Side-chain substitutions in a minibinder against a Lon N-terminal domain protein

An exposed β-strand offers backbone hydrogen bonds to almost any partner strand, so recognition has to come from side chains. At this site on a Lon N-terminal domain-containing protein from Malpighiales, such a strand runs beside a helical surface that mixes aliphatic, aromatic and charged groups, and a binder must accommodate both.

Target sequence, possibly one domain of the protein: MTSKVSCFFNVYDAKPAATDPAPSSLPICNIEFRILYRYQLKLPPVEGDEVVIEDLVLPEQRTSHRVPIVFPLSMWRELYLPDVLRTLNLDTHVLNFLKPKITEAAISLAQRNGNKGFAVTIEVGILKVEVLAKDLTDKIARELIEMEPRSKIKEGKT

Starting minibinder, 66 residues: MIFNFKVEETKGPDGKIHIIATHRIYDPDTGVLIIIEYIYDEDTGEFIERSRREYKITPEEFEELQ

Folding the sequences together gives this model.
Amino acid sequence: MTSKVSCFFNVYDAKPAATDPAPSSLPICNIEFRILYRYQLKLPPVEGDEVVIEDLVLPEQRTSHRVPIVFPLSMWRELYLPDVLRTLNLDTHVLNFLKPKITEAAISLAQRNGNKGFAVTIEVGILKVEVLAKDLTDKIARELIEMEPRSKIKEGKT
Amino acid sequence: MIFNFKVEETKGPDGKIHIIATHRIYDPDTGVLIIIEYIYDEDTGEFIERSRREYKITPEEFEELQ
């Protein structure tokens, strides 16, 4: 069996000031996570054709956090990002690569806004694809053929 | 400003892991797009920067690349 995990992250400013012209004495950082997950199980391609035998698409998950800007930005890296990433079941090597880069991106956006309130959206999409081993695929195909009334190929018939 | 990260991990039948990562940074105010590519080195456990490119593109062109 082979597997491929593709993930993407988008980190960008959401325009927050249009909805709330300053109801609070303290600026607020709003952090929204949007998570998409898809899983496919495939047979090995024959002549370039792909056969998808399982296709699971989970509903989009959204969570939001409102954090006063007086909190150090490092706190939300420690409080919110690890919990979100933990649910994605990514390999440790991938997580260790992504965590600091997502954090640095969010910090960069915060620095561009200074002491103003701002919003950050973090979109995460995961596609996991598993392809059955050729031997297992051949075994499954042979078992389906054996469900027929009679096989043309019989060992020991001479 | 838009930060995009893509990671593809492939695990073969022998258990070997191959990982490629791409980091894109786009500033729509300046039109500058930076694309950084990394490859995972199983021997060191580190991601190694393989290439870094800078382009000048419009927001419309950036959307077409997505």
């Amino acid at each position: 069996m082979t597997s491929k995990v593709s993930c993407f992250f988008n980190v960008y400013d959401a325009k927050p000031a249009a909805t709330d012209p300053a109801p609070s004495s303290l600026p607020i950082c709003n952090i929204e996570f949007r998570i998409l997950y898809r899983y496919q199980l495939k047979l090995p391609p024959v002549e370039g054709d792909e056969v998808v035998i399982e296709d699971l698409v989970l509903p989009e998950q959204r969570t939001s956090h409102r954090v006063p800007i007086v909190f150090p930005l490092s706190m939300w890296r420690e409080l919110y990002l690890p919990d979100v990433l933990r649910t994605l079941n990514l390999d440790t090597h991938v997580l260790n690569f992504l965590k600091p880069k997502i954090t640095e991106a969010a910090i960069s956006l915060a620095q561009r806004n200074g002491n103003k309130g701002f919003a950050v959206t973090i979109e995460v999409g995961i596609l996991k694809v598993e392809v059955l081993a050729k031997d297992l695929t051949d075994k499954i195909a042979r078992e389906l053929i054996e469900m027929e009334p009679r096989s043309k190929i019989k060992e020991g018939k001479t | 400003m838009i930060f995009n990260f893509k990671v593809e991990e492939t695990k073969g039948p022998d258990g070997k892991i191959h990982i490629i990562a791409t980091h894109r940074i786009y500033d729509p105010d300046t039109g500058v797009l930076i694309i950084i590519e990394y490859i995972y080195d199983e021997d060191t456990g580190e991601f190694i920067e393989r290439s870094r490119r800078e382009y000048k593109i419009t927001p419309e062109e950036f959307e077409e690349l997505q």

All structures were generated by a model, and the effects on binding were predicted from those interfaces, not measured.

Initially, binder residues 3, 5, 7, 9 and 11 paired through their backbones with target V11, F9, C7, V5 and S3, respectively. This design served as the first running best.

Design 1 combined V7F and A21W, and ranked far lower than the start. Binder V7 had touched target C7, V94, F97 and L98; phenylalanine kept only C7 and V94. Binder W21 added target L98 to its F97 contact, while binder F5 lost target L98, I102 and A105. The two larger rings probably crowded the interface.

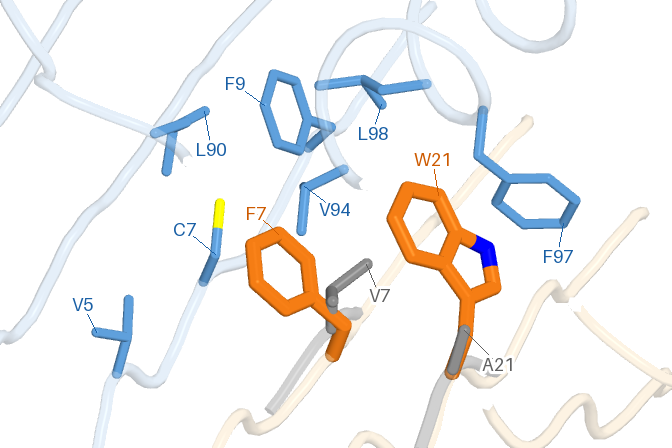
V7F and A21W, with old side chains gray, new ones orange and target residues blue, including C7, V94, F97 and L98. Dashes in these pictures mark polar contacts in a single prediction; the text follows the consensus of the predictions, so the two can differ.

Design 2, with F3H and V7I, came out level with the start, which was retained. Binder H3 kept target A105 but gave up L109, which binder M1 picked up. Isoleucine preserved all of valine's contacts, as might be expected of another β-branched hydrophobic residue.

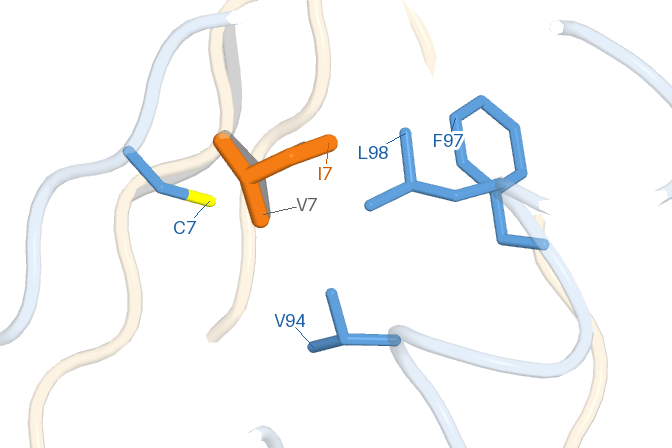
V7I beside target C7, V94, F97 and L98.

Design 3 introduced E8D and D27A, with a neutral predicted effect, and was not kept. The shorter aspartate exchanged a salt bridge to target K4 for a hydrogen bond to target S6. Binder D27 had only grazed target R112, so alanine apparently sacrificed little.

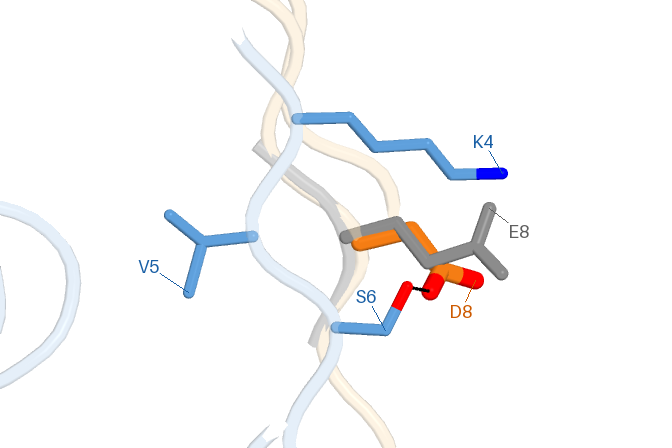
E8D near target K4, V5 and S6.

Design 4 carried F5A and E8R and underperformed heavily in silico. Binder F5 had nestled among target F9, L98, K101, I102 and A105, whereas alanine reached only F9. Arginine replaced the salt bridge to target K4 with a like-charge pairing. Lost hydrophobic burial and new repulsion could both have contributed.

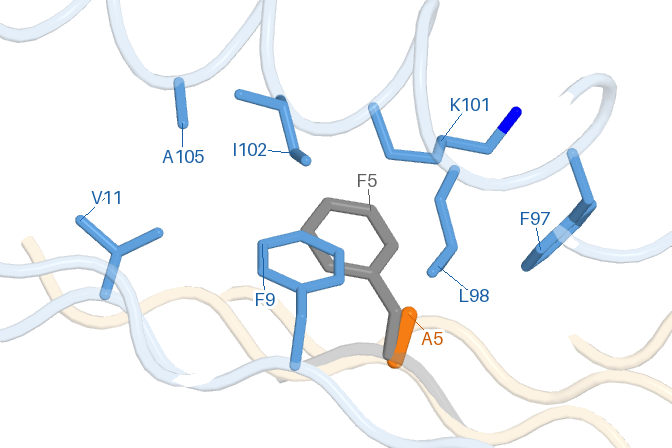
F5A among target F9, L98, K101, I102 and A105.

Design 5 paired F3H with N4Q and came out ahead in the prediction, becoming the running best. Histidine retained target A105 and L109, and glutamine retained the hydrogen bond to target N10. Binder E9 gained target V94, while binder V7 lost its packing against target C7 and binder D29 its salt bridge to target R112. These shifts did not clearly explain the gain.

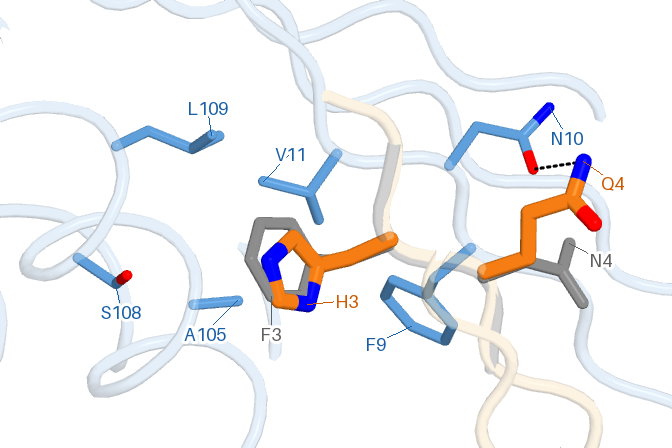
F3H and N4Q with target N10, V11, A105 and L109.

Design 6 added P13M and D27E and ranked alongside design 5, which stayed in place. In a binder loop, methionine kept target T2 and also reached A133, while the longer acid at binder position 27 formed a salt bridge to target R112. Such peripheral additions seemed to count for little.

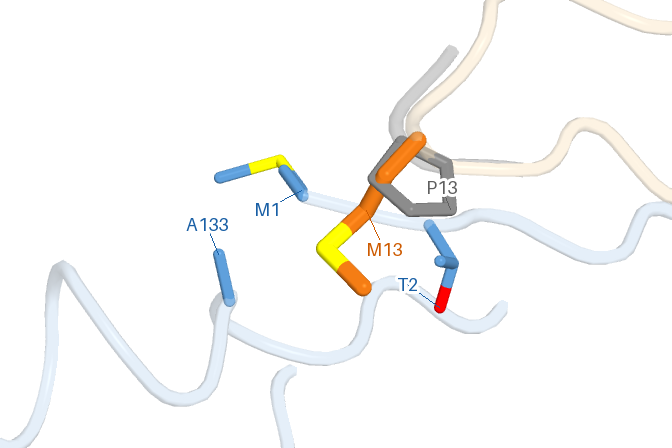
P13M near target M1, T2 and A133.

Design 7, carrying the reversion H3F with V7I, left the prediction essentially unchanged and was set aside. Phenylalanine added packing against target V11 and isoleucine against target C7, but binder F5 lost target A105 and binder E9 lost target V94. The gains and losses may have cancelled.

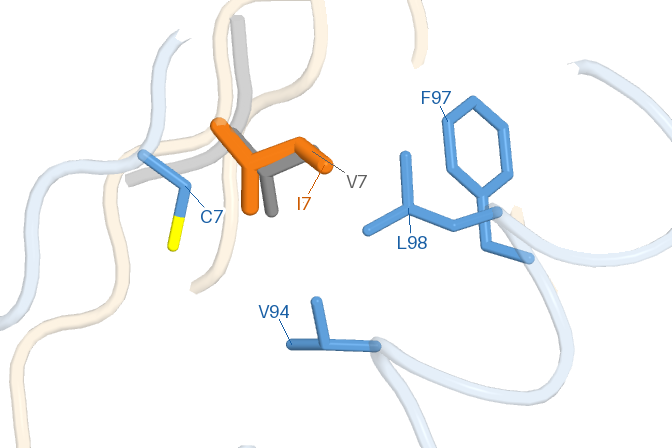
V7I among target C7, V94, F97 and L98.

Design 8 brought in E8I and G12K and outperformed design 5 in silico, taking over as the running best. Isoleucine still lay against target K4, without the salt bridge. Binder K12 only brushed target M1, and binder P13 loosened its contact with target T2. The contacts offered no clear explanation, although both new residues generally favor strands more than those they replaced, which might have steadied the pairing.

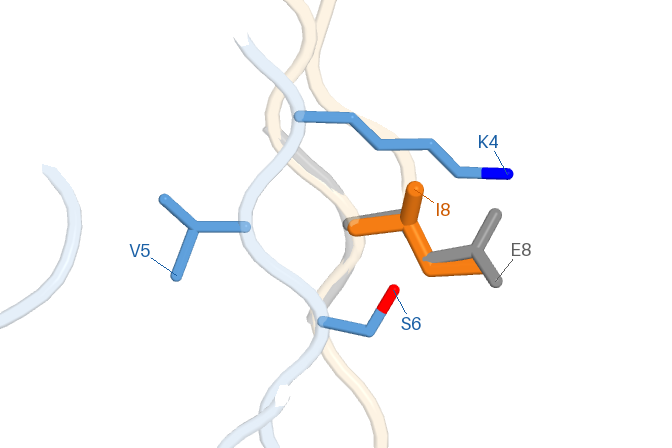
E8I beside target K4, V5 and S6.

Design 9 contained V7R and P13S, and the predicted effect was strongly negative. The binder could no longer be placed reliably. Its V7 had rested against target V94, F97 and L98, a nonpolar patch ill suited to a long, charged side chain. That seemed a likelier cause than replacing the peripheral proline.

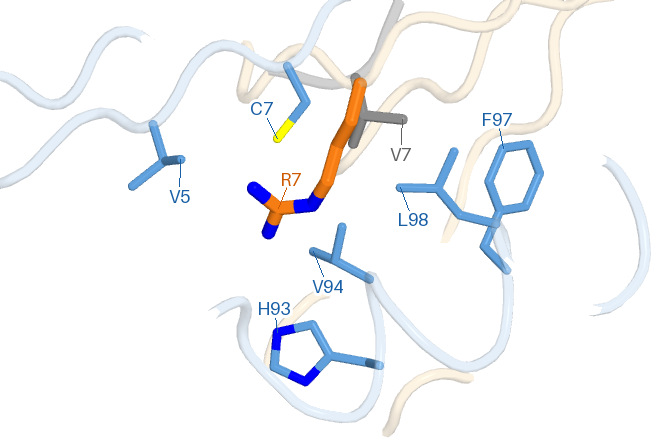
V7R laid onto the earlier design's pose, near target V94, F97 and L98.

Design 10, with E9Q and T10V, came out behind design 8. Glutamine removed a negative charge close to target D91 but lost contact with target V94, while valine gained packing against target K4. Relieving the apparent repulsion was not enough to help this pair, and neither substitution could be singled out.

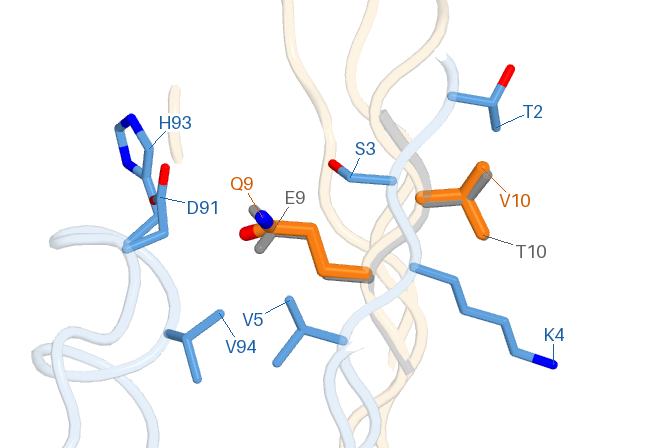
E9Q and T10V with target K4, V5, D91 and V94.

Design 11 joined K11L to Y38K and ranked far lower, with no dependable binding geometry. In the running best, binder K11 formed a salt bridge to target D91, and binder Y38, on the third strand, leaned on target F97 and K101. Leucine could not supply that charge pair, and the new lysine may have repelled target K101.

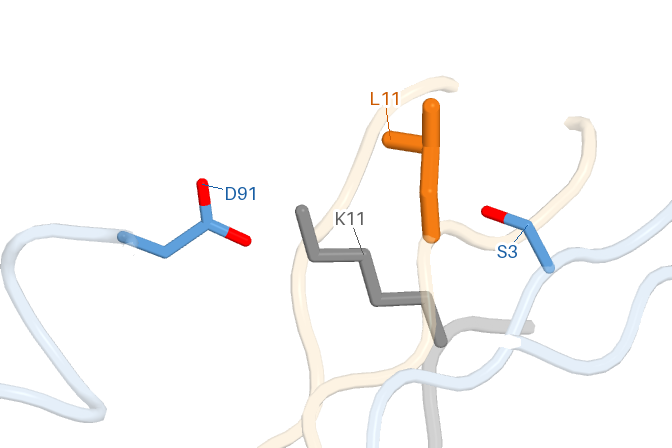
K11L near target S3 and D91.

Design 12 made V7L and D27Q and fell far behind in the prediction. Leucine kept target V94 and F97 but lost L98, and glutamine gave up the salt bridge that binder D27 now made to target R112. Binder F5 and E9 also shed contacts. Since isoleucine had been tolerated at position 7, side-chain shape may have mattered beyond hydrophobicity.

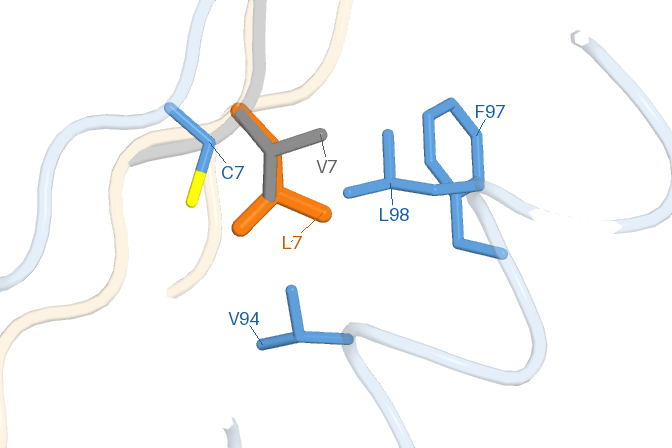
V7L beside target C7, V94, F97 and L98.

Design 13, bearing V7H and P13K, underperformed by a wide margin and yielded no trustworthy complex. Binder P13 had only skimmed target M1 and T2. A polar ring in valine's place against target V94, F97 and L98 was the more plausible difficulty, though it was not tested alone.

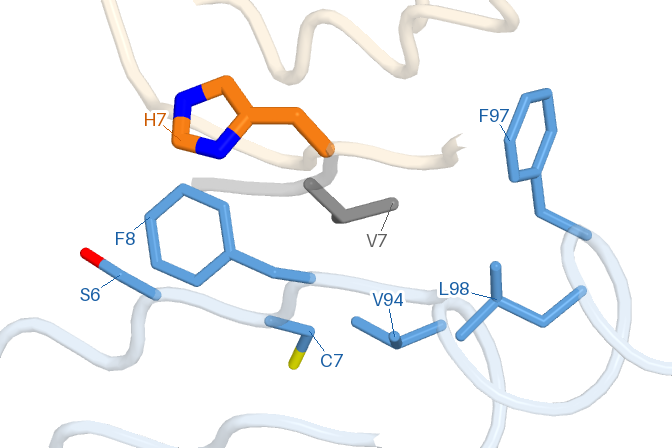
V7H superimposed on the earlier design's pose, with target C7, V94, F97 and L98.

Design 14 used M1L and K11E, with a negative predicted effect. Leucine preserved methionine's contacts with target L109 and R112. Glutamate kept the backbone hydrogen bond to target S3 but lost the salt bridge to target D91, making the charge reversal the more likely liability.

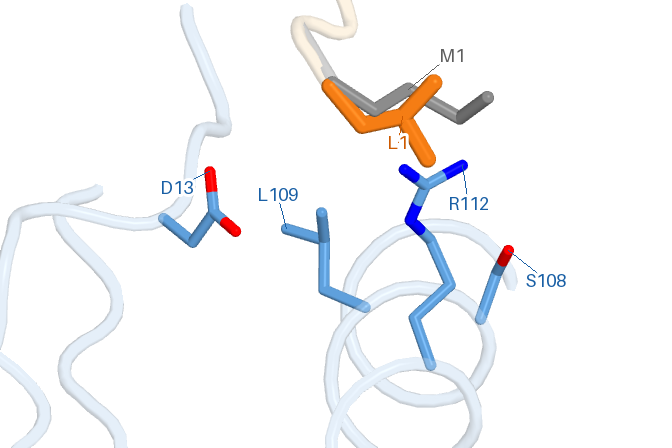
M1L near target D13, S108, L109 and R112.

Design 15 combined I2T and K6F and ranked far below the running best, without a credible docked arrangement. Binder I2 had lightly touched target V11 and Y12, and binder K6 had lain against target F8. Phenylalanine could in principle also pack there, so the earlier contacts left the result unexplained.

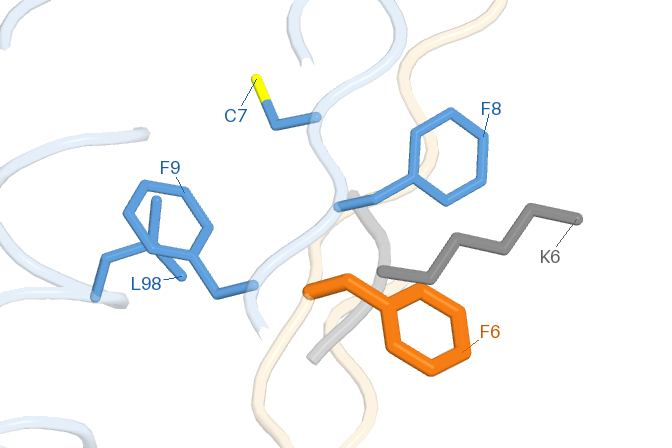
K6F placed on the earlier design's pose, beside target C7, F8 and F9.

Design 16 introduced I2M and K12F and roughly tied with design 8, which remained the running best. Methionine made fuller contact with target Y12, while phenylalanine, like lysine before it, scarcely reached target M1. Binder position 12 therefore did not appear to need a positive charge.

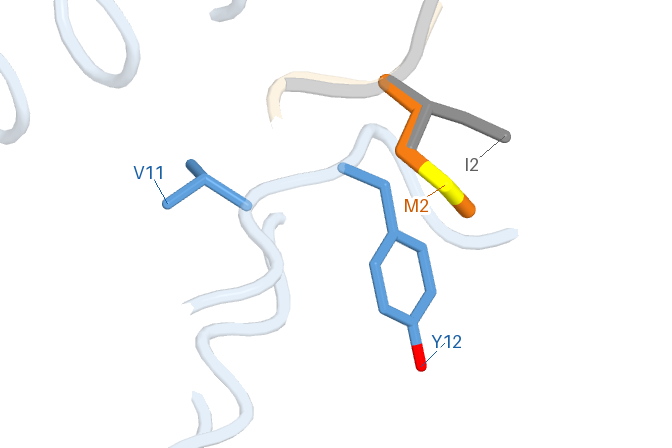
I2M beside target V11 and Y12.

Design 17 carried I17K and Y38F and came out far behind, with the binder's placement uncertain. Binder I17, on the second strand, had made no consistent target contact, so lysine might have disturbed the binder's own fold. Alternatively, the tyrosine hydroxyl may have mattered near target F97 and K101, although only packing had been seen there.

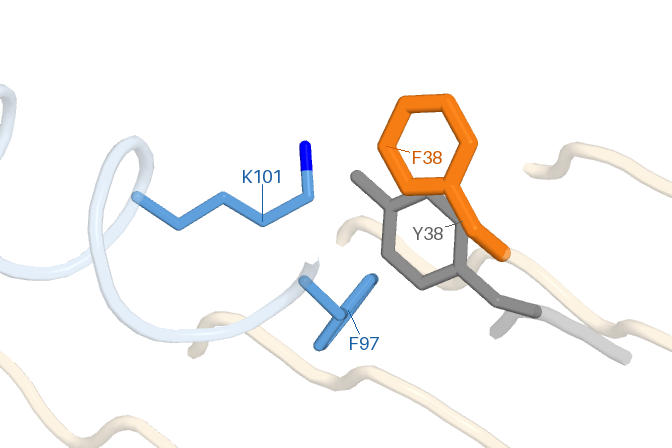
Y38F overlaid on the earlier design's pose, with target F97 and K101.

Design 18 paired E9W with P13Y, and its predicted effect was strongly negative. Tryptophan added packing against target V5, and tyrosine settled against target M1 and T2. However, binder K11 lost its salt bridge to target D91, and binder Y40 and F47 lost target H93 and F97, respectively. The bulky rings may have won local contacts by shifting the binder's sheet away from the helical surface.

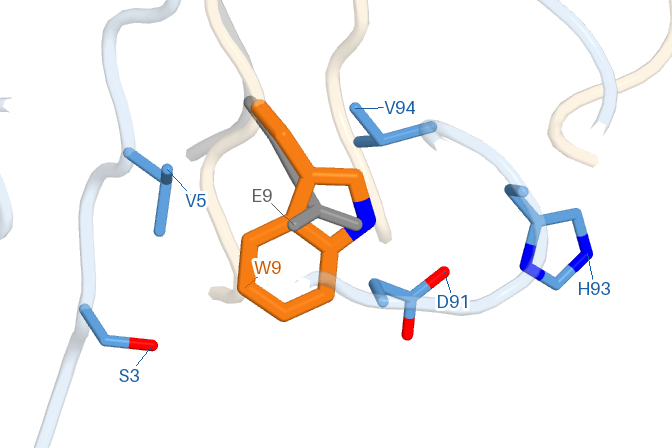
E9W among target S3, V5, D91, H93 and V94.

Design 8 was the overall best. Carrying F3H, N4Q, E8I and G12K, it ranked higher than the start and had a confidently predicted interface.

Final sequence: MIHQFKVIETKKPDGKIHIIATHRIYDPDTGVLIIIEYIYDEDTGEFIERSRREYKITPEEFEELQ

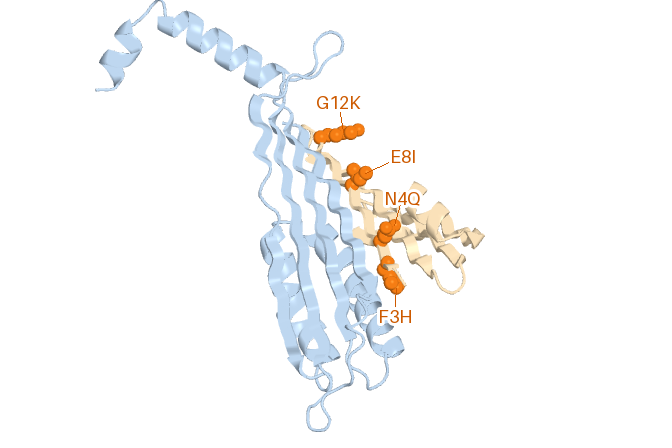
The whole final complex, with the target pale blue, the binder pale orange and side chains that differ from the start as orange spheres.

The predictions favored a binder strand paired along target S3 to V11, with closely fitting hydrophobic side chains facing the helical surface. Binder position 5 suited phenylalanine, reaching target L98, I102 and A105. Position 7 suited β-branched valine or isoleucine against target V94, F97 and L98, while position 3 accepted histidine or phenylalanine. Binder A21, Y38, Y40 and F47 completed the cover over target H93, F97 and K101.

Around this core, the favored design kept binder E9 against target V94, binder K6 against target F8 and binder K11 paired with target D91. Its gains came from F3H with N4Q and from E8I with G12K, with little added contact. Because substitutions came in pairs, preferences at single positions remained inferences. With that limit, the predictions argued against shrinking binder F5, placing leucine, rings or charge at position 7, adding bulky rings at positions 9 or 21, and replacing K11 or Y38.